# Mutations in a nanobody designed against archaeal ribosomal protein eL14

Target, large ribosomal subunit protein eL14: MKVYDVGRICVKTSGREAGLKCVIVDIIDDNFVLVTGPKSVSGVKRRRANIRHLEPLEYKISISKGASDEEVKAALEKAGLIEFMKEKVKPTVSTTFV

Starting nanobody (VHH): QVQLQESGGGLVQAGGSLRLSCAASGNIDKIYIMGWYRQAPGKEREFVASINSVGNTIYADSVKGRFTISRDNAKNTVYLQMNSLKPEDTAVYYCAVFARLRGSGRDIGRYWGQGTQVTVSS

Computed backbone of the complex, before any changes:
């Protein structure tokens, strides 16, 4: 099931940033969340994002609602995910989306 | 190109144990995350467990305390030790990896195995 919660790692699915990964840091409403790569890690700037343009992954980090980019980076380091977050997901891979 | 070969599935009584294996081969530069998923008939595929390149693990709530994921980096192989099995664990179990292939630059892909059937009888 698709879950858009705080700490969720997502792949952006459209636009110039398609394939870049980001973390949900806050829930704005039923359609919008606040995300960050952070920019220094994945290149995704802290911004509001429509959930329809995010594919959530099964990976989640432990952060507080509204966590700063520095806190997110530290949590990613602790989870061993920095190198993973830096890589772009290929749009033509053999995957099953849920 | 990545090829994933699952093994270790089968029929087991409730309360029993099984150990699944999945070996990754092909033109692989780096494997970032290896994981297990399962799909029961008429249900969506669900996440079971994952392990990343530094050994950090994540488990679905339904398997915590019963299943253990591990990996052998020398063999590019991930394992799932399944203890205290329940009929609700009956499913096709799929291995998946996030990997970068040689020559792909910074792009990674998710690759899936064919699946192995696990059947837990009451």
């Amino acid at each position: 099931m698709k879950v858009y919660d705080v700490g969720r790692i997502c792949v952006k699915t459209s636009g110039r940033e398609a394939g870049l990964k980001c973390v949900i840091v806050d829930i704005i409403d039923d359609n919008f969340v606040l995300v960050t790569g952070p920019k220094s890690v994945s290149g995704v700037k802290r911004r509001r994002a429509n959930i329809r343009h995010l594919e959530p992954l099964e990976y989640k980090i432990s952060i507080s609602k509204g966590a700063s980019d520095e806190e997110v980076k530290a949590a990613l380091e602790k989870a061993g995910l920095i190198e993973f977050m830096k890589e772009k997901v290929k749009p033509t891979v053999s995957t099953t989306f849920v | 190109q990545v090829q994933l070969q699952e093994s270790g599935g089968g029929l087991v009584q409730a309360g029993g144990s099984l150990r699944l294996s999945c070996a990754a081969s092909g033109n692989i530069d780096k494997i970032y995350i290896m994981g297990w998923y399962r799909q029961a008939p008429g249900k969506e595929r669900e996440f079971v467990a994952s392990i990343n390149s530094v050994g950090n693990t994540i488990y679905a709530d339904s398997v915590k305390g019963r299943f253990t994921i591990s990996r052998d980096n020398a063999k590019n192989t991930v394992y799932l030790q399944m203890n205290s099995l329940k009929p609700e664990d009956t499913a096709v179990y799929y291995c998946a990896v996030f990997a970068r292939l040689r020559g792909s630059g910074r792009d990674i892909g998710r690759y899936w195995g064919q699946g192995t059937q696990v059947t837990v009888s009451s």

Residues are numbered sequentially along each chain, not by an antibody scheme. The site comprised the target's L57–Y59 segment, the helical region around A79–F84 and the following loop, including E87–K90. All structures and binding outcomes here are computer predictions, not measurements. Each trial mutated the parent, meaning the best design up to that point.

## Trial 1: D107V

Binder D107, in CDR3, lay against target K90. For D107V, the predicted binding verdict was favorable, and the variant became the parent. Valine kept that contact, binder Y111 gained a hydrogen bond to K90, and binder Y37 and W112 reached target F97. A nonpolar side chain may better suit the lysine's hydrocarbon stem.

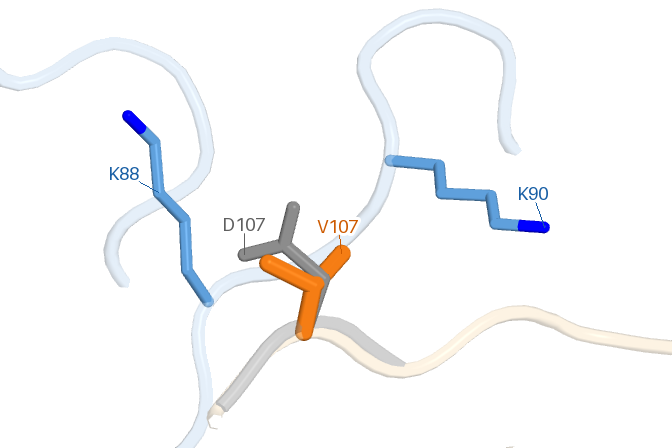
D107V near target K88 and K90, with the old side chain gray, the new one orange and target residues blue. The close-ups each come from a single predicted structure, whose polar contacts are dashed; the discussion ignores those that don't recur across predictions.

## Trial 2: F98L

Binder F98, in CDR3, contacted target L57, Y59, F84 and V93. Following F98L, the binder was predicted to bind much less tightly than the parent. Leucine retained only F84 and the pose shifted, suggesting that it was too small to span this hydrophobic patch.

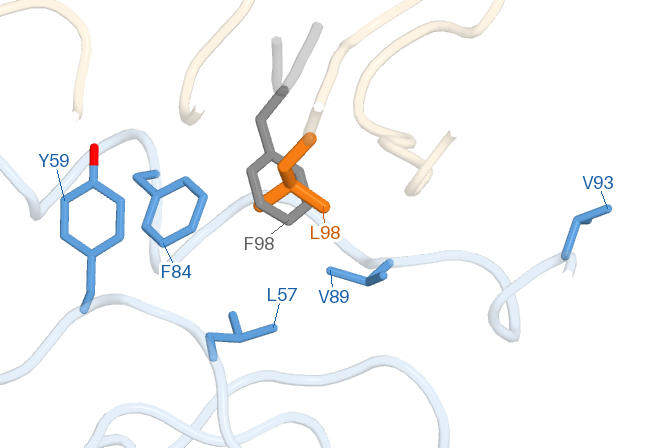
F98L with target L57, Y59, F84, V89 and V93.

## Trial 3: F98E

The same phenylalanine was replaced with glutamate. Computed affinity decreased sharply relative to the parent. E98 hydrogen-bonded to target Y59 and touched F84, but lost L57 and V93, while CDR3 lost its backbone bonds to target K88. Burying a charge here probably cost more than the new bond returned.

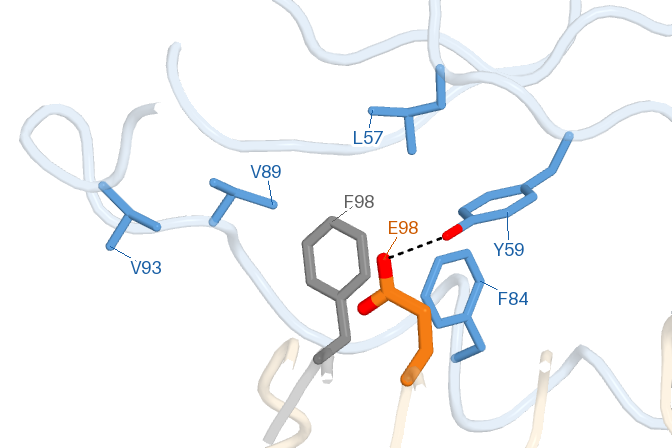
F98E with target L57, Y59, F84, V89 and V93.

## Trial 4: R110D

Binder R110, in CDR3, formed a salt bridge with target E58 and rested on F97. With R110D introduced, the prediction was severe impairment. No reliable pose emerged, plausibly because charge reversal turned attraction to E58 into repulsion.

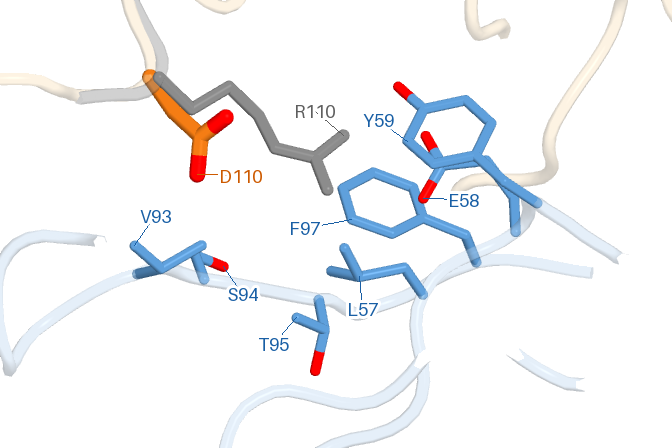
R110D laid onto the parent's pose, near target E58, Y59 and F97.

## Trial 5: N52L

Binder N52, in CDR2, hydrogen-bonded to the backbone of target A79. The predicted verdict on N52L was strongly unfavorable. Leucine touched target Y59 and L81 instead, and binder F98 lost target L57 and Y59. Although binder N56 took up a bond to A79, the greasy replacement apparently disturbed the neighboring packing.

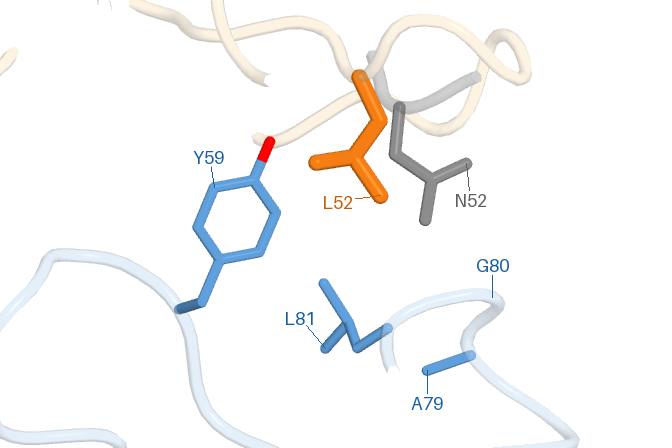
N52L with target Y59, A79, G80 and L81.

## Trial 6: R106Q

Binder R106, in CDR3, made a backbone-to-backbone hydrogen bond with target K88. Following R106Q, binding was expected to be weaker. That bond survived, so the contacts did not explain the decline; losing a positive charge near target E87 is one possibility.

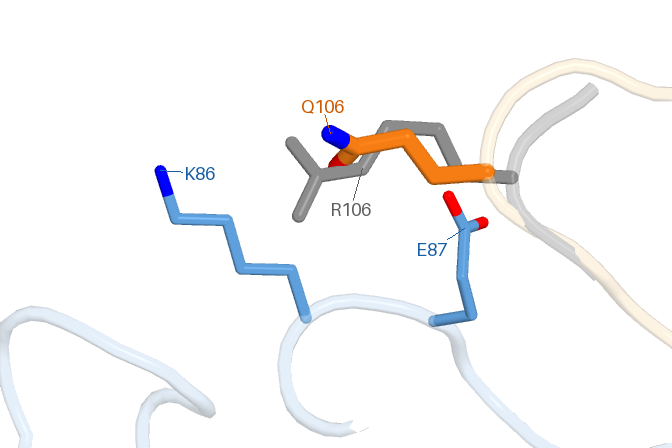
R106Q beside target K86 and E87.

## Trial 7: I58V, F98L and Y111N

Binder I58, in CDR2, touched target Y59; F98 covered the hydrophobic patch; and Y111, in CDR3, hydrogen-bonded to target K90. The triple variant's modelled affinity fell far below the parent's. In a different pose, V58 had no persistent contact, L98 reached only target F84, and N111 grazed target E58. F98L had been damaging alone, leaving the others' contributions unknown.

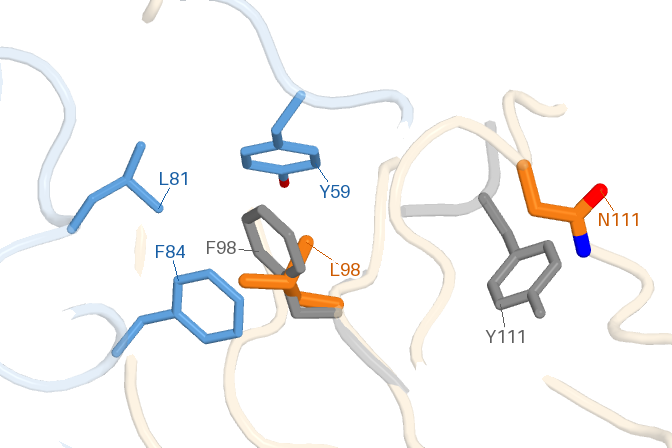
F98L and Y111N near target Y59, L81 and F84, with the parent laid onto the new pose.

## Trial 8: Y32L, S50H and Y111N

Binder Y32, in CDR1, lay against target E83, F84 and E87 and hydrogen-bonded to E87. Binder S50, in CDR2, brushed target Y59, and Y111 bonded to target K90. With all three mutated, binding was predicted to be greatly impaired. The complex could not be placed with confidence, and no single mutation could be blamed.

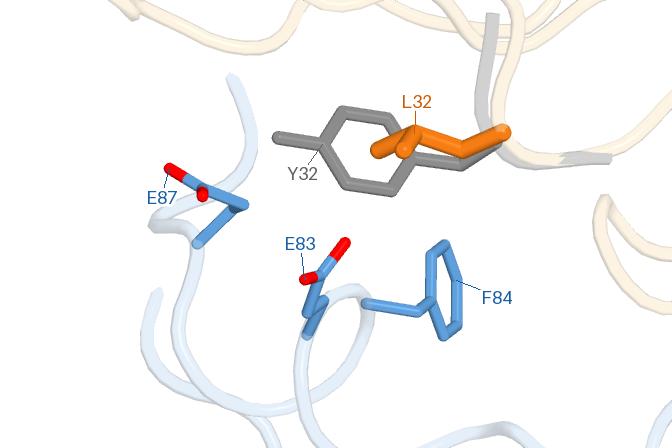
Y32L laid onto the parent's pose, near target E83, F84 and E87.

## Trial 9: Y32L

Binder Y32, which contacted target E83, F84 and E87, was now mutated alone. The computed verdict was favorable, and Y32L was carried forward. Leucine kept E83 and F84 but gave up the hydrogen bond. Binder K30 reached E83 and binder R100 formed a salt bridge with it, perhaps because the smaller residue made room. The preceding loss therefore seemed to require S50H, Y111N or both.

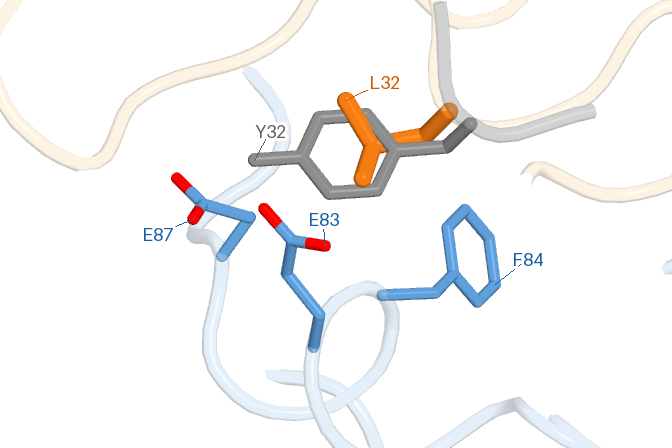
Y32L with target E83, F84 and E87.

## Trial 10: R100K, G105L and I108G

In CDR3, R100 formed salt bridges with target E83 and E87, and G105 skimmed E87. Binder I108 contacted target F84, E87 and V89 and paired its backbone with K88 and K90. Following these mutations, far weaker binding was predicted. No dependable pose was found. Removing the isoleucine side chain was a plausible cause, but was not isolated.

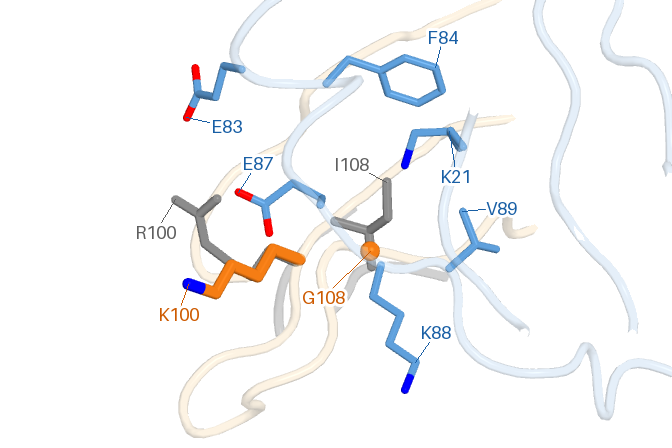
I108G and R100K laid onto the parent's pose, near target E83, F84, E87 and V89.

## Trial 11: I108D

Binder I108 sat against target F84, E87 and V89. For I108D, computed affinity decreased greatly. Aspartate kept the backbone pairing and gained a salt bridge to target K21, but lost F84 and V89 and lay close to negatively charged E87. Lost hydrophobic contact and repulsion probably outweighed the bridge.

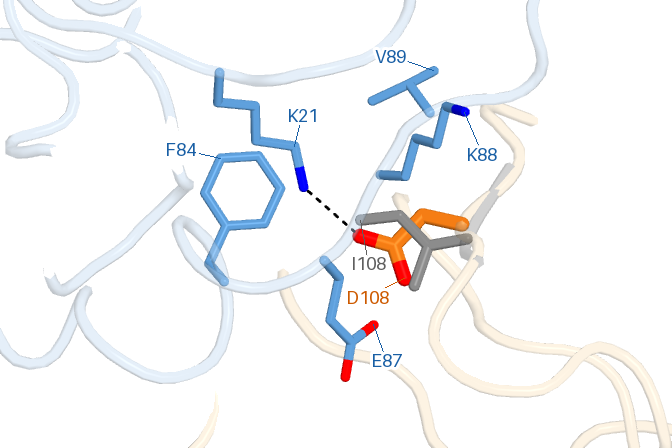
I108D with target K21, F84, E87, K88 and V89.

## Trial 12: T57A, F98W and G109A

Binder T57, in CDR2, had no lasting target contact; F98 touched target L57, Y59, F84 and V89; and G109, in CDR3, grazed target K90. With these mutations introduced, the prediction was improvement, and all three entered the parent. Tryptophan retained those contacts and added a hydrogen bond to Y59, A109 reached target V93, and A57 stayed off the interface. Binder R100 lost its bridge to target E83. Fuller coverage of the hydrophobic surface may have helped, although no mutation could be credited individually.

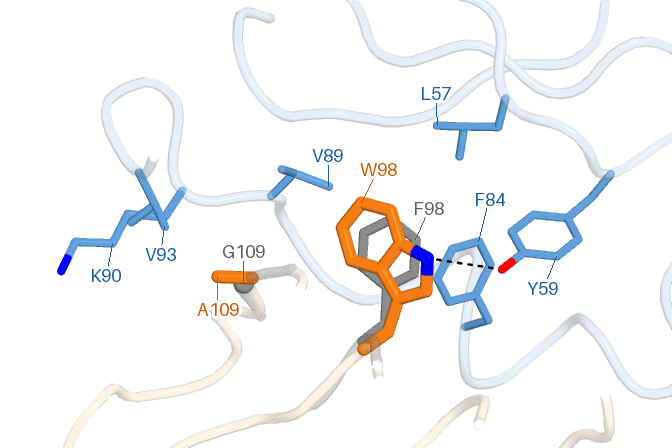
F98W and G109A with target L57, Y59, F84, V89, K90 and V93.

## Trial 13: N52T, I58L and W98Y

Binder N52 bonded to the backbone of target A79 and G80, I58 touched target Y59, and W98 spanned the hydrophobic patch. The predicted verdict on this combination was strongly unfavorable. T52 kept only the A79 bond and touched target L81, while L58 retained Y59. Y98 lost target L57, V89 and the hydrogen bond to Y59. Changes at either 52 or 98 could have been responsible.

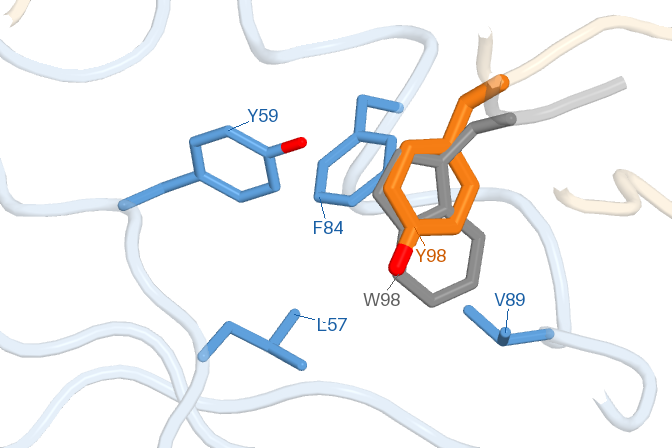
W98Y with target L57, Y59, F84 and V89.

## Trial 14: N52K

Binder N52 bonded to the backbone of target A79 and G80. Following N52K, the binder was expected to hold the target far less tightly. Lysine lay against target G80 and L81 without either bond, and binder N56 and I58 lost packing contacts. Asparagine's compact amide seemed to fit this backbone better than any replacement tried.

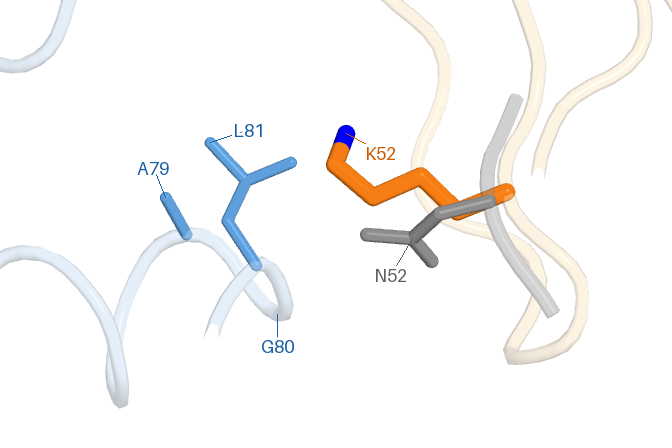
N52K with target A79, G80 and L81.

## Trial 15: L32N

Binder L32 contacted target E83, F84 and E87. For L32N, modelled affinity decreased relative to the parent. Asparagine touched only F84, and binder K30, W98 and R106 each lost a contact. The position appeared to prefer more nonpolar bulk, with leucine the best fit tested.

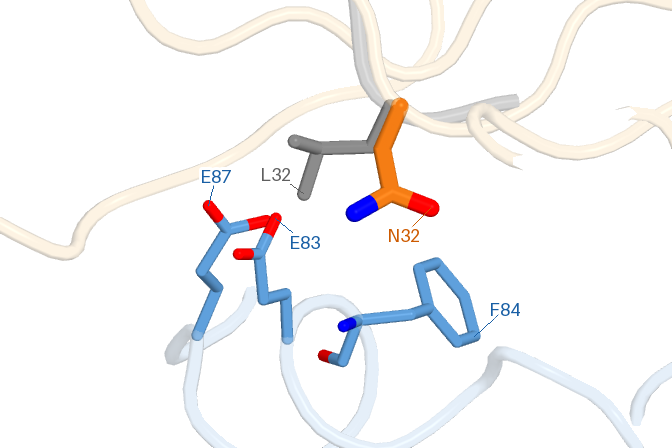
L32N with target E83, F84 and E87.

## Trial 16: I108N

Binder I108 still rested on target F84, E87 and V89. With I108N introduced, the computed result was impairment. Asparagine preserved the backbone pairing and hydrogen-bonded to target K21 and E87, but lost F84 and V89. As with aspartate, polar contacts apparently could not replace hydrophobic packing.

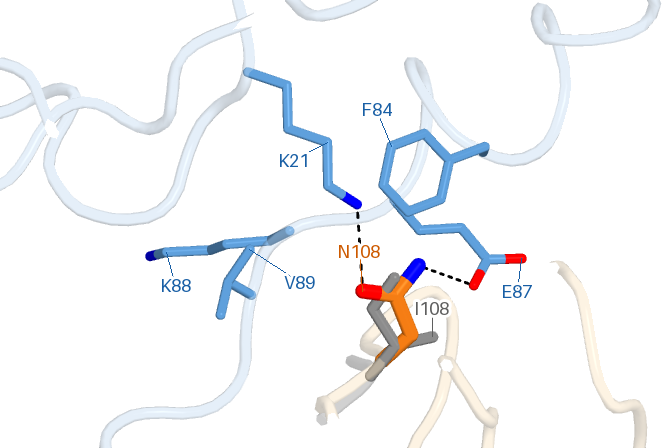
I108N with target K21, F84, E87, K88 and V89.

## Trial 17: Y111D

Binder Y111 had no consistent target contact in this parent. The predicted verdict on Y111D was strongly unfavorable. No trustworthy pose was obtained, which the contacts did not explain; the tyrosine may support the shape of CDR3.

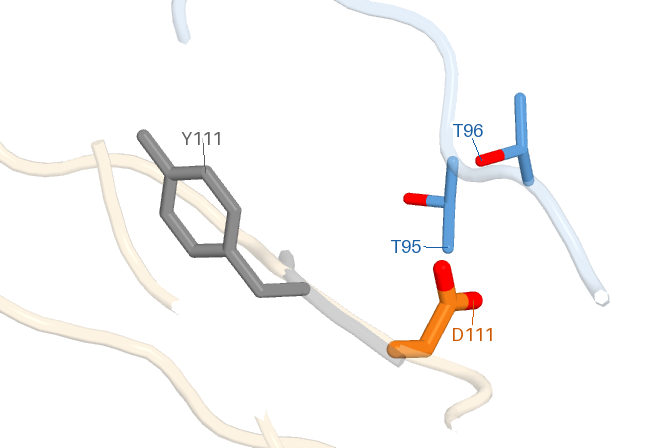
Y111D laid onto the parent's pose, near target T95 and T96.

## Trial 18: I33V

Binder I33, in CDR1, touched target Y59 and F84. Following I33V, much weaker binding was predicted. Valine kept both partners, leaving no obvious cause, though one fewer carbon may have loosened the fit.

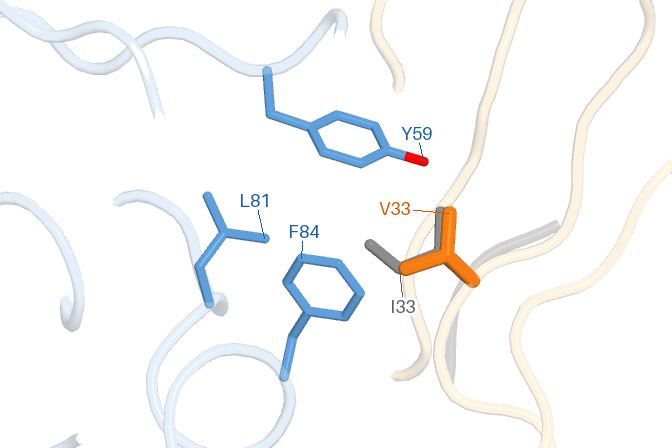
I33V with target Y59, L81 and F84.

## The final design and what the target favors

The best design came from trial 12 and carried Y32L, T57A, F98W, D107V and G109A. Its interface was modelled with confidence, and its predicted binding was far better than the starting nanobody's.

Final sequence: QVQLQESGGGLVQAGGSLRLSCAASGNIDKILIMGWYRQAPGKEREFVASINSVGNAIYADSVKGRFTISRDNAKNTVYLQMNSLKPEDTAVYYCAVWARLRGSGRVIARYWGQGTQVTVSS

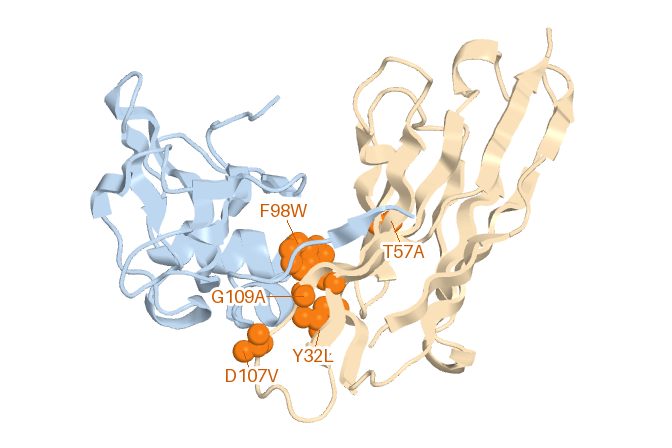
The final complex, with the target pale blue, the binder pale orange and side chains differing from the start as orange spheres.

The predictions favored close hydrophobic coverage of target L57, Y59, F84 and V89. On the binder, this meant tryptophan or phenylalanine at 98, isoleucine at 33 and 108, and leucine at 32. Nearby, binder V107 lay against target K90 and A109 against target V93. Polar contacts framed this core: binder N52 met the backbone of target A79 and G80, R110 paired with target E58, R100 and R106 paired with target E87, and the CDR3 backbone bonded to target K88 and K90.

The predictions argued against shrinking binder residues 33 or 98, placing acids at 98, 108, 110 or 111, putting asparagine at 32 or 108, and replacing N52 or R106. New hydrogen bonds and salt bridges did not compensate when they came at the expense of the hydrophobic core.